# Substitutions in a minibinder against an Imperialibacter PIN domain protein

The target is a PIN domain-containing nucleotide-binding protein from an unclassified Imperialibacter.

Target sequence, possibly one domain of the protein: MKIIVDTNIVFSGILNSSGNIGRLLIHSKGILEFYSSEYLLVEIESHFPKLLKLTDLGSDELSELIATVTRDITFLSDSFCQNLL

Starting binder sequence: QLEPFDAEFTEEELEYILYLFYIIKRFLSKYGGISALMFIDKDDDGNIIVTVLFLDEDGVIKDAKAIFDPKTGELTVTAPDGTTETFQVKLKQ

Computed backbone of the complex, before any changes:
Amino acid sequence: MKIIVDTNIVFSGILNSSGNIGRLLIHSKGILEFYSSEYLLVEIESHFPKLLKLTDLGSDELSELIATVTRDITFLSDSFCQNLL
Amino acid sequence: QLEPFDAEFTEEELEYILYLFYIIKRFLSKYGGISALMFIDKDDDGNIIVTVLFLDEDGVIKDAKAIFDPKTGELTVTAPDGTTETFQVKLKQ
């Protein structure tokens, strides 16, 4: 089954990795195929200070969490979306 | 990366579907939807079938459905209240 996720879904998984969305993103390899825009990676990096504050993690710990949440997401070119903005 | 034996959707098709997702999300913003999962499939006629799960501002899960005809560029979206709207979408990427 193929699922496209947006930025807010992925942030929800980062902020509550033991919640339903976090568990879905982390533990569905081989069952669900996740796709998102490459722009998501830019948005995660730009919100890193806010994510540090909200998670109360160290920088290395947050980086590891982001990697875990996003590891099974295939990132696609979003040039069509960029042209609309 | 997609492989030929997984050829339900090519990478180019998936990139195009991101564009459809943006259009669908814009329409659904009227229903409070800013956070969404989009399940994608194809029917026997090659139409792209979409189910969108989203949270409204009260945290209630809602769903919308869409059908895209790649031959005509017609995207039909059905909102949670049954309201249906049709969009003409660019056929080439």

All structures and binding changes described here come from computer prediction, not laboratory measurement.

## Glu11Gln, Ile17Ala, Tyr19Ser and Tyr22Pro

Consider Glu11Gln, Ile17Ala, Tyr19Ser and Tyr22Pro, all in the binder's first helix, which together are predicted to worsen binding. Tyr19 originally rests against target Phe80 and Leu84, and Tyr22 against target Leu84 and Leu85. Ser19 only grazes this hydrophobic patch, and Pro22 loses steady contact. Ala17 hardly reaches target Ile4, while position 11 stays peripheral. Lost aromatic packing and a helix-disrupting proline are plausible causes. The starting design remains the parent sequence, the best so far and the basis for each new mutant.

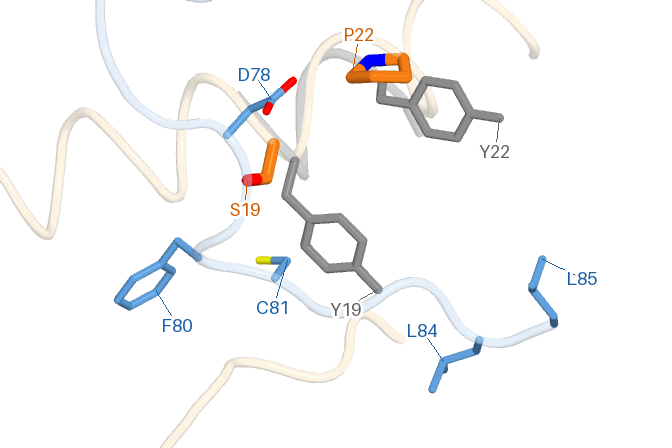
Tyr19Ser and Tyr22Pro, with old side chains gray, new ones orange, and target Asp78, Phe80, Cys81, Leu84 and Leu85 blue. The close-ups each come from a single predicted structure, whose polar contacts are dashed; the text follows the consensus of the predictions, so the two can differ.

## Ile34Val, Phe39Pro and Lys42Leu

When introduced into the binder's first strand, Ile34Val, Phe39Pro and Lys42Leu impair predicted binding. The backbone hydrogen bond from position 34 to target Asn8 disappears, although binder Glu57 gains one to target Asn20. Pro39 keeps the phenylalanine's contacts with target Met1 and Ile3, and position 42 has no lasting contact either way. The lost bond may matter, but no single substitution can be blamed. None is kept.

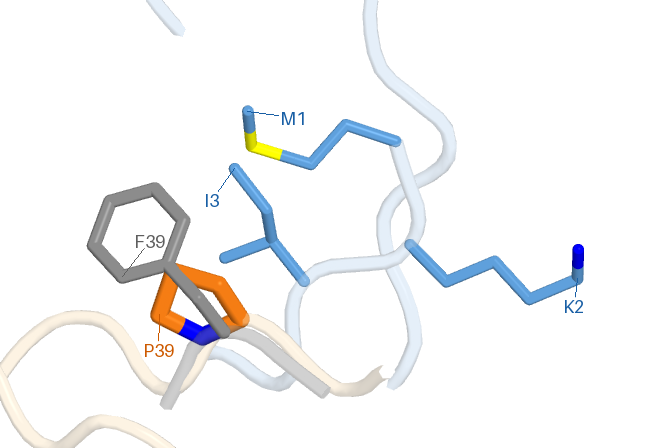
Phe39Pro beside target Met1, Lys2 and Ile3.

## Ile17Gln, Ala36Leu and Met38Val

Per the model, Ile17Gln, Ala36Leu and Met38Val probably lower affinity sharply. In the parent sequence, Ile17 and Met38 lie against target Ile4, and the Ala36 backbone bonds to target Asp6. The mutant cannot be placed reliably, so its contacts are unknown. A polar glutamine beside a hydrophobic residue, or added bulk at position 36, could be responsible. The parent sequence stays.

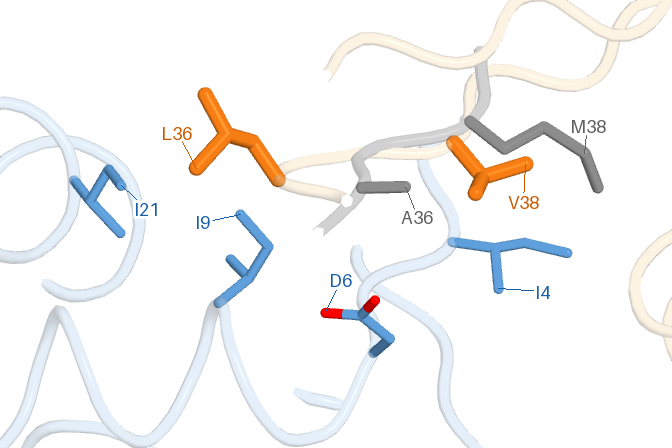
Ala36Leu and Met38Val laid onto the parent's pose, with target Ile4, Asp6, Ile9 and Ile21.

## Phe9Met and Glu12Lys

Binding-wise, the mutant with Phe9Met and Glu12Lys is predicted to be impaired. Met9, in a loop, meets target Lys2 as the phenylalanine does. In the helix, Lys12 newly brushes target Phe80, and binder Tyr22 gains contact with target Cys81. These contacts do not explain the decline, and the pair is dropped.

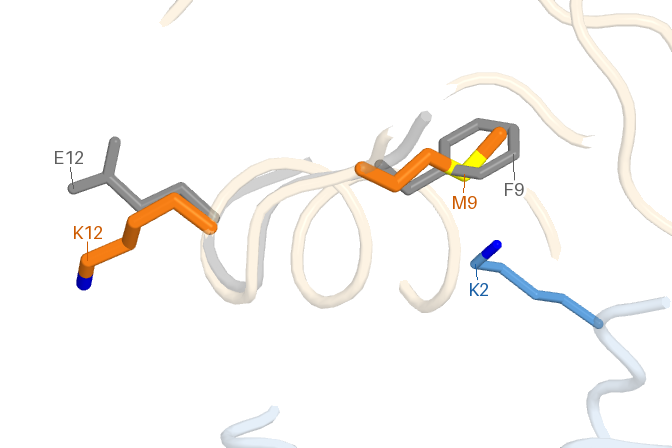
Phe9Met and Glu12Lys, with target Lys2.

## Glu15Gln, Tyr19Asp, Lys25Arg and Gln93Lys

As a result of Glu15Gln, Tyr19Asp, Lys25Arg and Gln93Lys, computed affinity decreases greatly. The parent helix sets Glu15 against target Ser77, Tyr19 against target Phe80 and Leu84, and Lys25 in a salt bridge with target Asp6. The terminal Gln93 has no stable partner. The mutant yields no trustworthy arrangement, but a charged aspartate facing the hydrophobic patch is a reasonable suspect. The set is discarded.

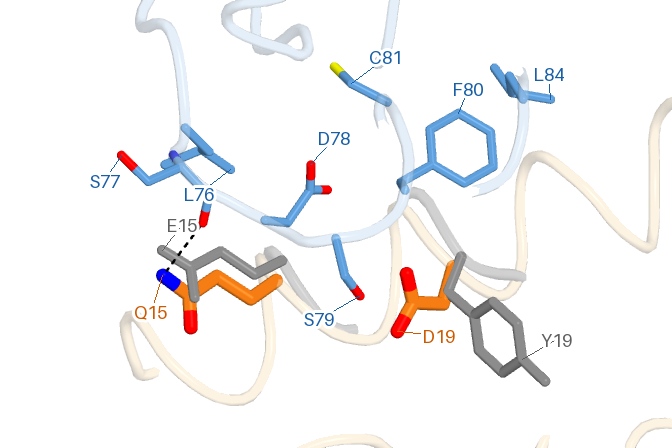
Tyr19Asp and Glu15Gln near target Leu76, Ser77, Phe80, Cys81 and Leu84.

## Phe9Leu, Phe21Tyr, Lys25Gln and Met38Thr

Compared with the parent sequence, the mutant with Phe9Leu, Phe21Tyr, Lys25Gln and Met38Thr is judged worse in predicted binding. Tyr21 gains a hydrogen bond to target Asp6, but neutral Gln25 gives up the salt bridge. Leu9 and Thr38 retain their contacts with target Lys2 and Ile4, respectively. Binder Ile34 and Ala36 lose their backbone bonds to target Asn8 and Asp6, suggesting that the new hydroxyl cannot offset a loosened polar network. Nothing carries forward.

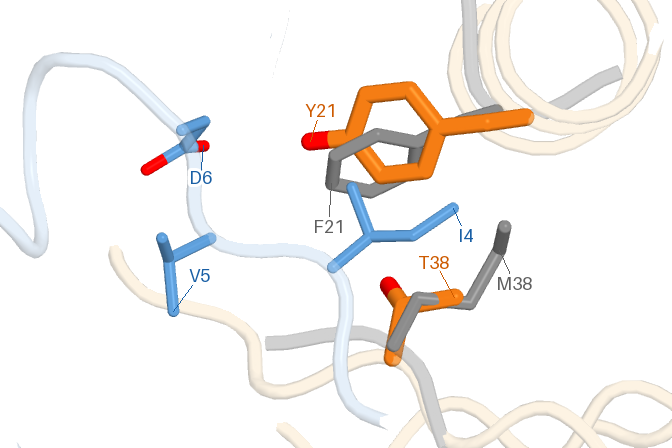
Met38Thr and Phe21Tyr, with target Ile4, Val5 and Asp6.

## Tyr22Trp, Ser35Thr, Met38Tyr and Ile40Trp

Consider Tyr22Trp, Ser35Thr, Met38Tyr and Ile40Trp, which are expected to worsen binding severely. In the parent sequence, Met38 and Ile40 pair backbone to backbone with target Ile4 and Lys2, as neighbouring strands do in a sheet. Ser35 touches target Ile9, and Tyr22 meets target Leu84 and Leu85. Enlarging all these side chains may crowd the interface, though the mutant's placement is too uncertain to tell. It is set aside.

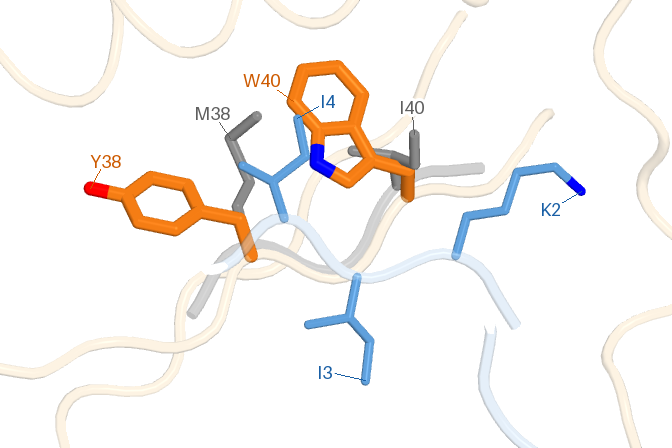
Ile40Trp and Met38Tyr beside target Lys2, Ile3 and Ile4.

## Ile17Ala, Ile34Val, Phe68Tyr and Lys92Pro

When introduced together, Ile17Ala, Ile34Val, Phe68Tyr and Lys92Pro improve predicted binding. Near the binder's end, Pro92 settles against target Phe80, which the lysine only skims. Val34 keeps the backbone bond to target Asn8, Ala17 largely withdraws from target Ile4, and position 68, in the third strand, makes no steady contact. Proline rings often stack well on aromatic rings, which may explain the gain, although that substitution is not isolated. This mutant becomes the parent sequence.

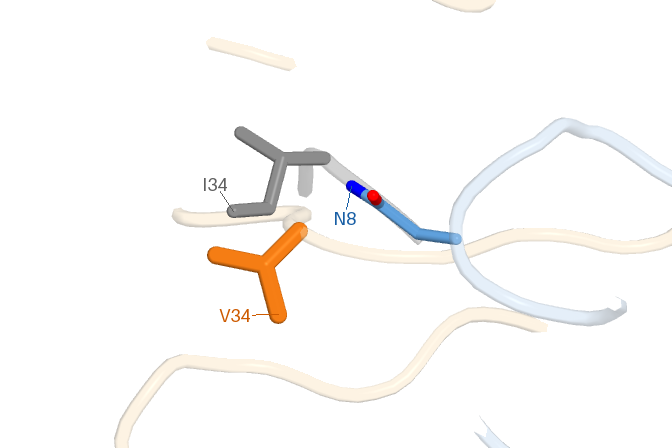
Ile34Val next to target Asn8.

## Gly33Leu and Thr78Ile

Per the model, Gly33Leu and Thr78Ile probably boost affinity. Position 33 lies in the loop before the binder's first strand and position 78 in its fourth strand, and neither engages the target before or after. Some packing elsewhere even disappears, including that of binder Met38 on target Ile4. The contacts leave the gain unexplained, though an effect on the binder's own fold is possible. Both substitutions join the parent sequence.

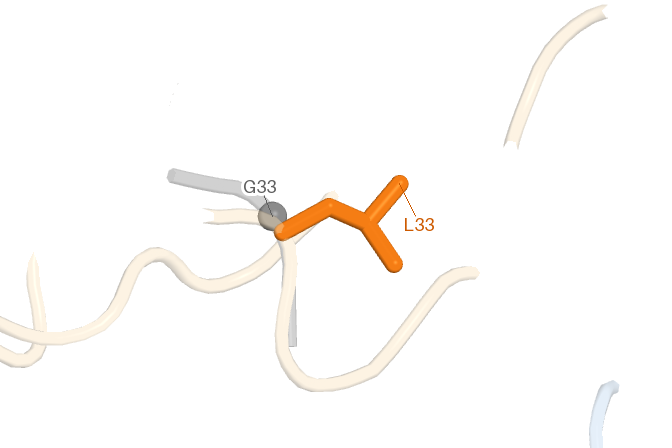
Gly33Leu, with no target residue near enough to draw.

## Tyr22Leu and Lys25Tyr

In modelled binding, the mutant with Tyr22Leu and Lys25Tyr is heavily impaired. Leu22 still touches target Cys81, while Tyr25 replaces the salt bridge to target Asp6 with a hydrogen bond and packing. Binder Ala36 also loses the backbone-to-backbone bond it now makes with that aspartate in the parent sequence. As with Lys25Gln, the result suggests that position 25 needs a positive charge. Neither substitution is kept.

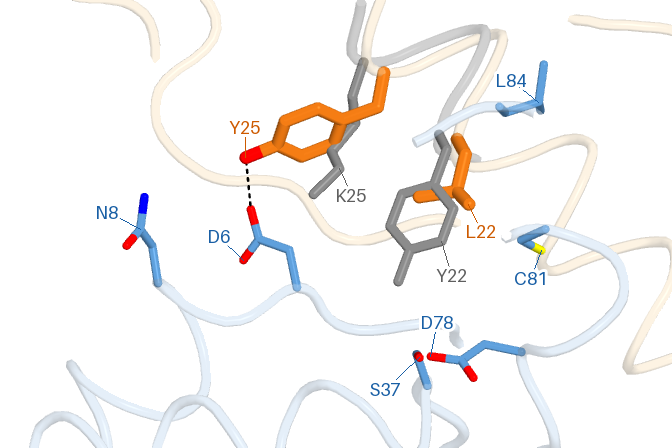
Tyr22Leu and Lys25Tyr, with target Asp6, Asn8, Ser37, Asp78, Cys81 and Leu84.

## Phe9Leu, Tyr16Phe and Met38His

As a result of Phe9Leu, Tyr16Phe and Met38His, predicted affinity falls steeply. Leu9 and the helix residue Phe16 preserve contacts with target Lys2 and Phe80, and His38 still pairs with the backbone of target Ile4. Along the strand, however, binder Ala36 loses its hydrogen bonds to target Asp6, and binder Ser35 leaves target Asn8. A rigid, polar ring may fit position 38 less well than flexible methionine. The parent sequence stands.

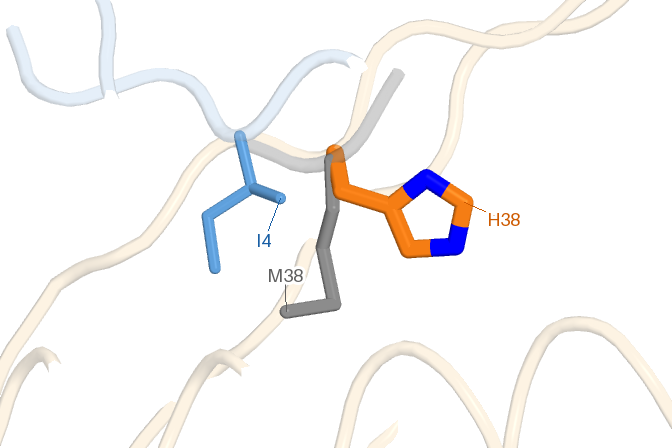
Met38His beside target Ile4.

## Glu8Asp and Ala17Leu

Set against the parent sequence, the mutant with Glu8Asp and Ala17Leu is computed to bind far worse. Loop position 8 stays out of steady contact, and Leu17, like alanine, scarcely reaches target Ile4. The losses lie elsewhere: binder Tyr22 and Ile40 stop packing against target Cys81 and Lys2, and binder Ala36 unpairs from target Asp6. Leucine might shift the helix against the strand, but the cause is unclear. The pair is dropped.

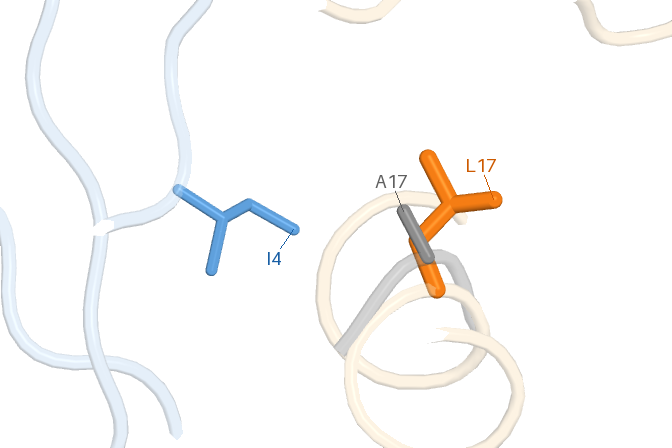
Ala17Leu near target Ile4.

## Leu14Trp, Ile40Trp and Pro92Trp

Consider Leu14Trp, Ile40Trp and Pro92Trp, which greatly worsen predicted binding. In the helix, Trp14 adds target Lys2 and Ile4 to the leucine's partners, Tyr35 and Leu76. Trp40 keeps its backbone bond but shifts its packing from target Lys2 to Ile3 and Ile4, and Trp92 loses target Phe80. Binder Ala36 again unpairs from target Asp6. Large rings converging on the target strand may pry the chains apart despite the added contacts. None carries forward.

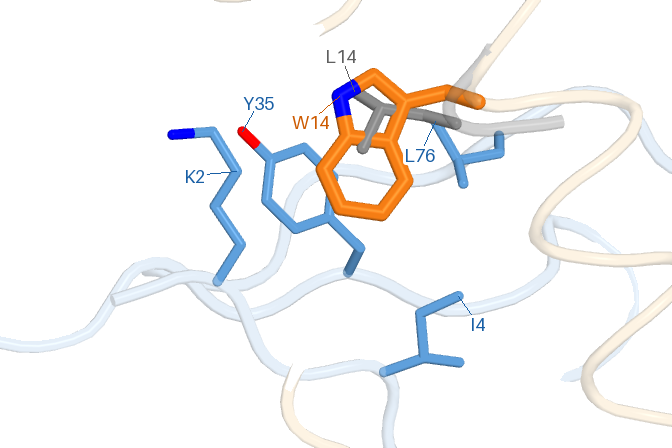
Leu14Trp among target Lys2, Ile4, Tyr35 and Leu76.

## Leu14Ile and Met38Tyr

When introduced into this binder, Leu14Ile and Met38Tyr strongly impair modelled binding. Both retain the old contacts, with Ile14 also reaching target Lys2 and Tyr38 leaning on target Ile4. Yet target Asp6 loses its salt bridge to binder Lys25 and its backbone pairing with binder Ala36. The local packing seems to come at the expense of these polar links, and the parent sequence is retained.

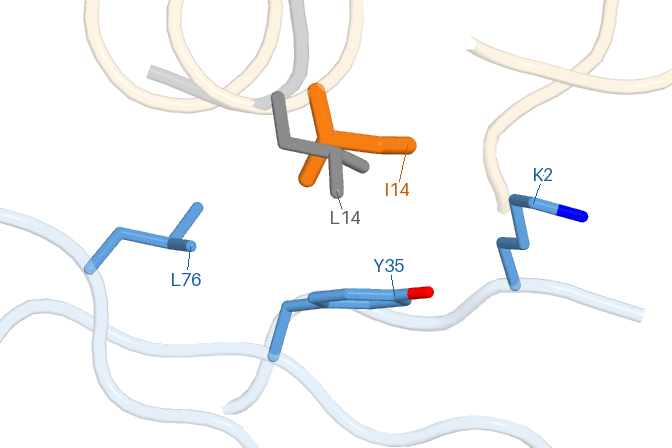
Leu14Ile, with target Lys2, Tyr35 and Leu76.

## Lys25Arg and Ser35Ala

Per the model, Lys25Arg and Ser35Ala probably leave affinity about the same. Arg25 maintains the salt bridge to target Asp6, and Ala35 sits against target Asn8 and Ile9 as serine does. Either positive side chain appears to serve, and the serine hydroxyl looks dispensable. With no clear gain, neither substitution is adopted.

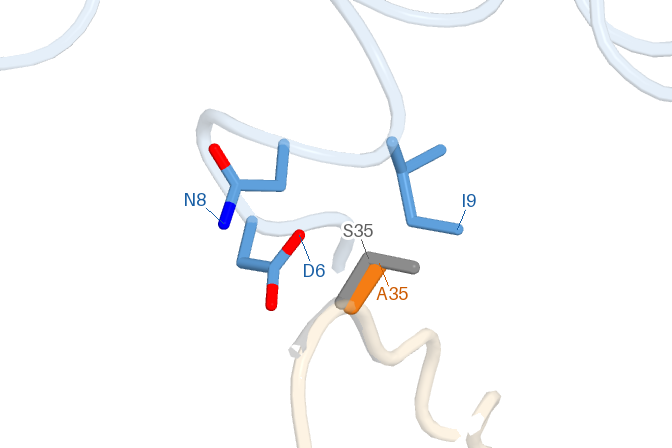
Ser35Ala beside target Asp6, Asn8 and Ile9.

## Glu11Gln and Tyr16Phe

Binding-wise, the mutant with Glu11Gln and Tyr16Phe is predicted to be essentially unchanged. Gln11 makes glancing contact with target Leu76, and Phe16 touches target Phe80 more lightly than tyrosine does. Both helix positions seem to lie on a tolerant rim of the interface. The parent sequence stays.

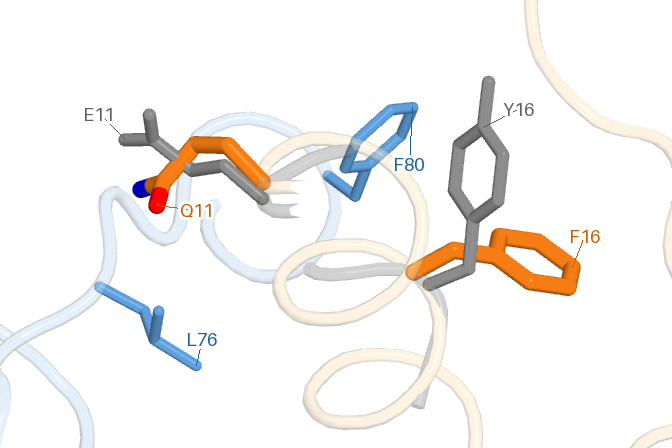
Tyr16Phe and Glu11Gln, with target Leu76 and Phe80.

## Phe9Met, Tyr16His and Phe39Pro

As a result of Phe9Met, Tyr16His and Phe39Pro, predicted affinity increases. Met9 still meets target Lys2, Pro39 still lies against target Met1 and Ile3, and His16 only brushes target Phe80, so the contacts offer no clear reason. Proline may be tolerated because its neighbours, binder Met38 and Ile40, supply the backbone bonds to the target. Phe9Met and Phe39Pro each appear in an earlier, poorer mutant, so a group's outcome says little about any one member. All three enter the parent sequence.

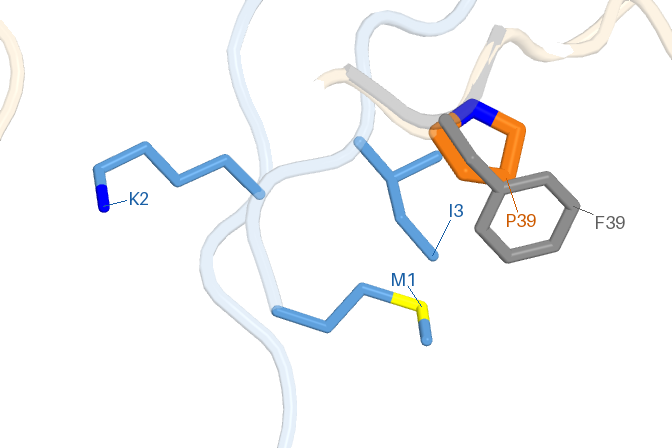
Phe39Pro alongside target Met1, Lys2 and Ile3.

## Glu11Gln and Thr83Lys

Weighed against the parent sequence, the mutant with Glu11Gln and Thr83Lys is judged roughly equivalent in predicted binding. Gln11 again grazes target Leu76, and position 83, in the binder's fifth strand, has no lasting contact with either side chain. That fits a neutral result, and neither substitution is kept.

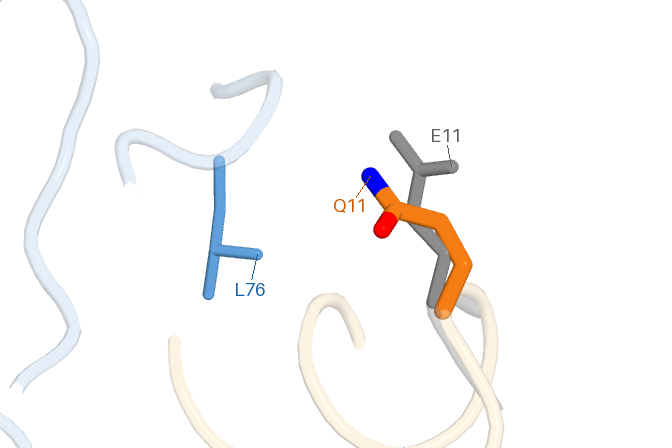
Glu11Gln near target Leu76.

## The final design and what the target favors

The best design carries Phe9Met, Tyr16His, Ile17Ala, Gly33Leu, Ile34Val, Phe39Pro, Phe68Tyr, Thr78Ile and Lys92Pro. It is predicted to bind far better than the starting design, with a confidently modelled interface.

Final binder sequence: QLEPFDAEMTEEELEHALYLFYIIKRFLSKYGLVSALMPIDKDDDGNIIVTVLFLDEDGVIKDAKAIYDPKTGELTVIAPDGTTETFQVKLPQ

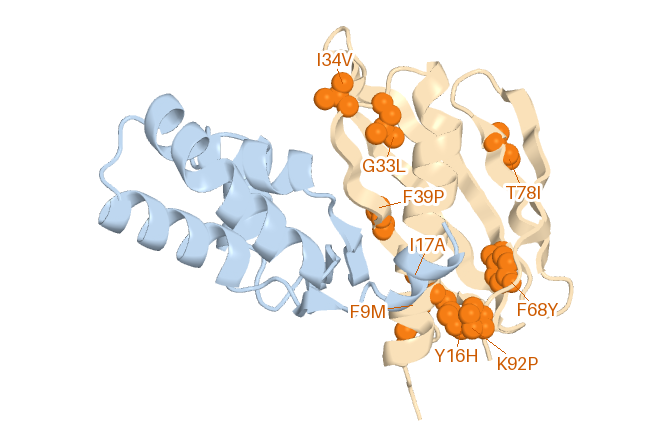
The final complex, with the target pale blue, the binder pale orange and side chains that differ from the start as orange spheres.

The predictions favor a binder strand whose Ala36, Met38 and Ile40 pair with the backbone of target Asp6, Ile4 and Lys2. Between them, nonpolar Leu37 and Pro39 cover target Met1, Ile3, Val5 and Ile9, while serine or alanine suits position 35. On the helix, they favor leucines at 14 and 18 against target Tyr35, Leu76 and Ile4, Phe21 over target Ile4 and Asp6, and lysine or arginine at 25 for the salt bridge. Binder Tyr19, Tyr22 and Pro92 supply rings for the target's patch of Phe80, Cys81, Leu84 and Leu85.

Because substitutions always come in groups, the cautions are inferences. The predictions disfavor small polar residues at 19, replacing Tyr22 or Met38, removing the charge at 25, and tryptophan at 14 or 40. Above all, they favor preserving the bonds around target Asp6: every mutant seen to lose its Ala36 backbone pairing there is predicted to bind far worse, whatever packing it gains.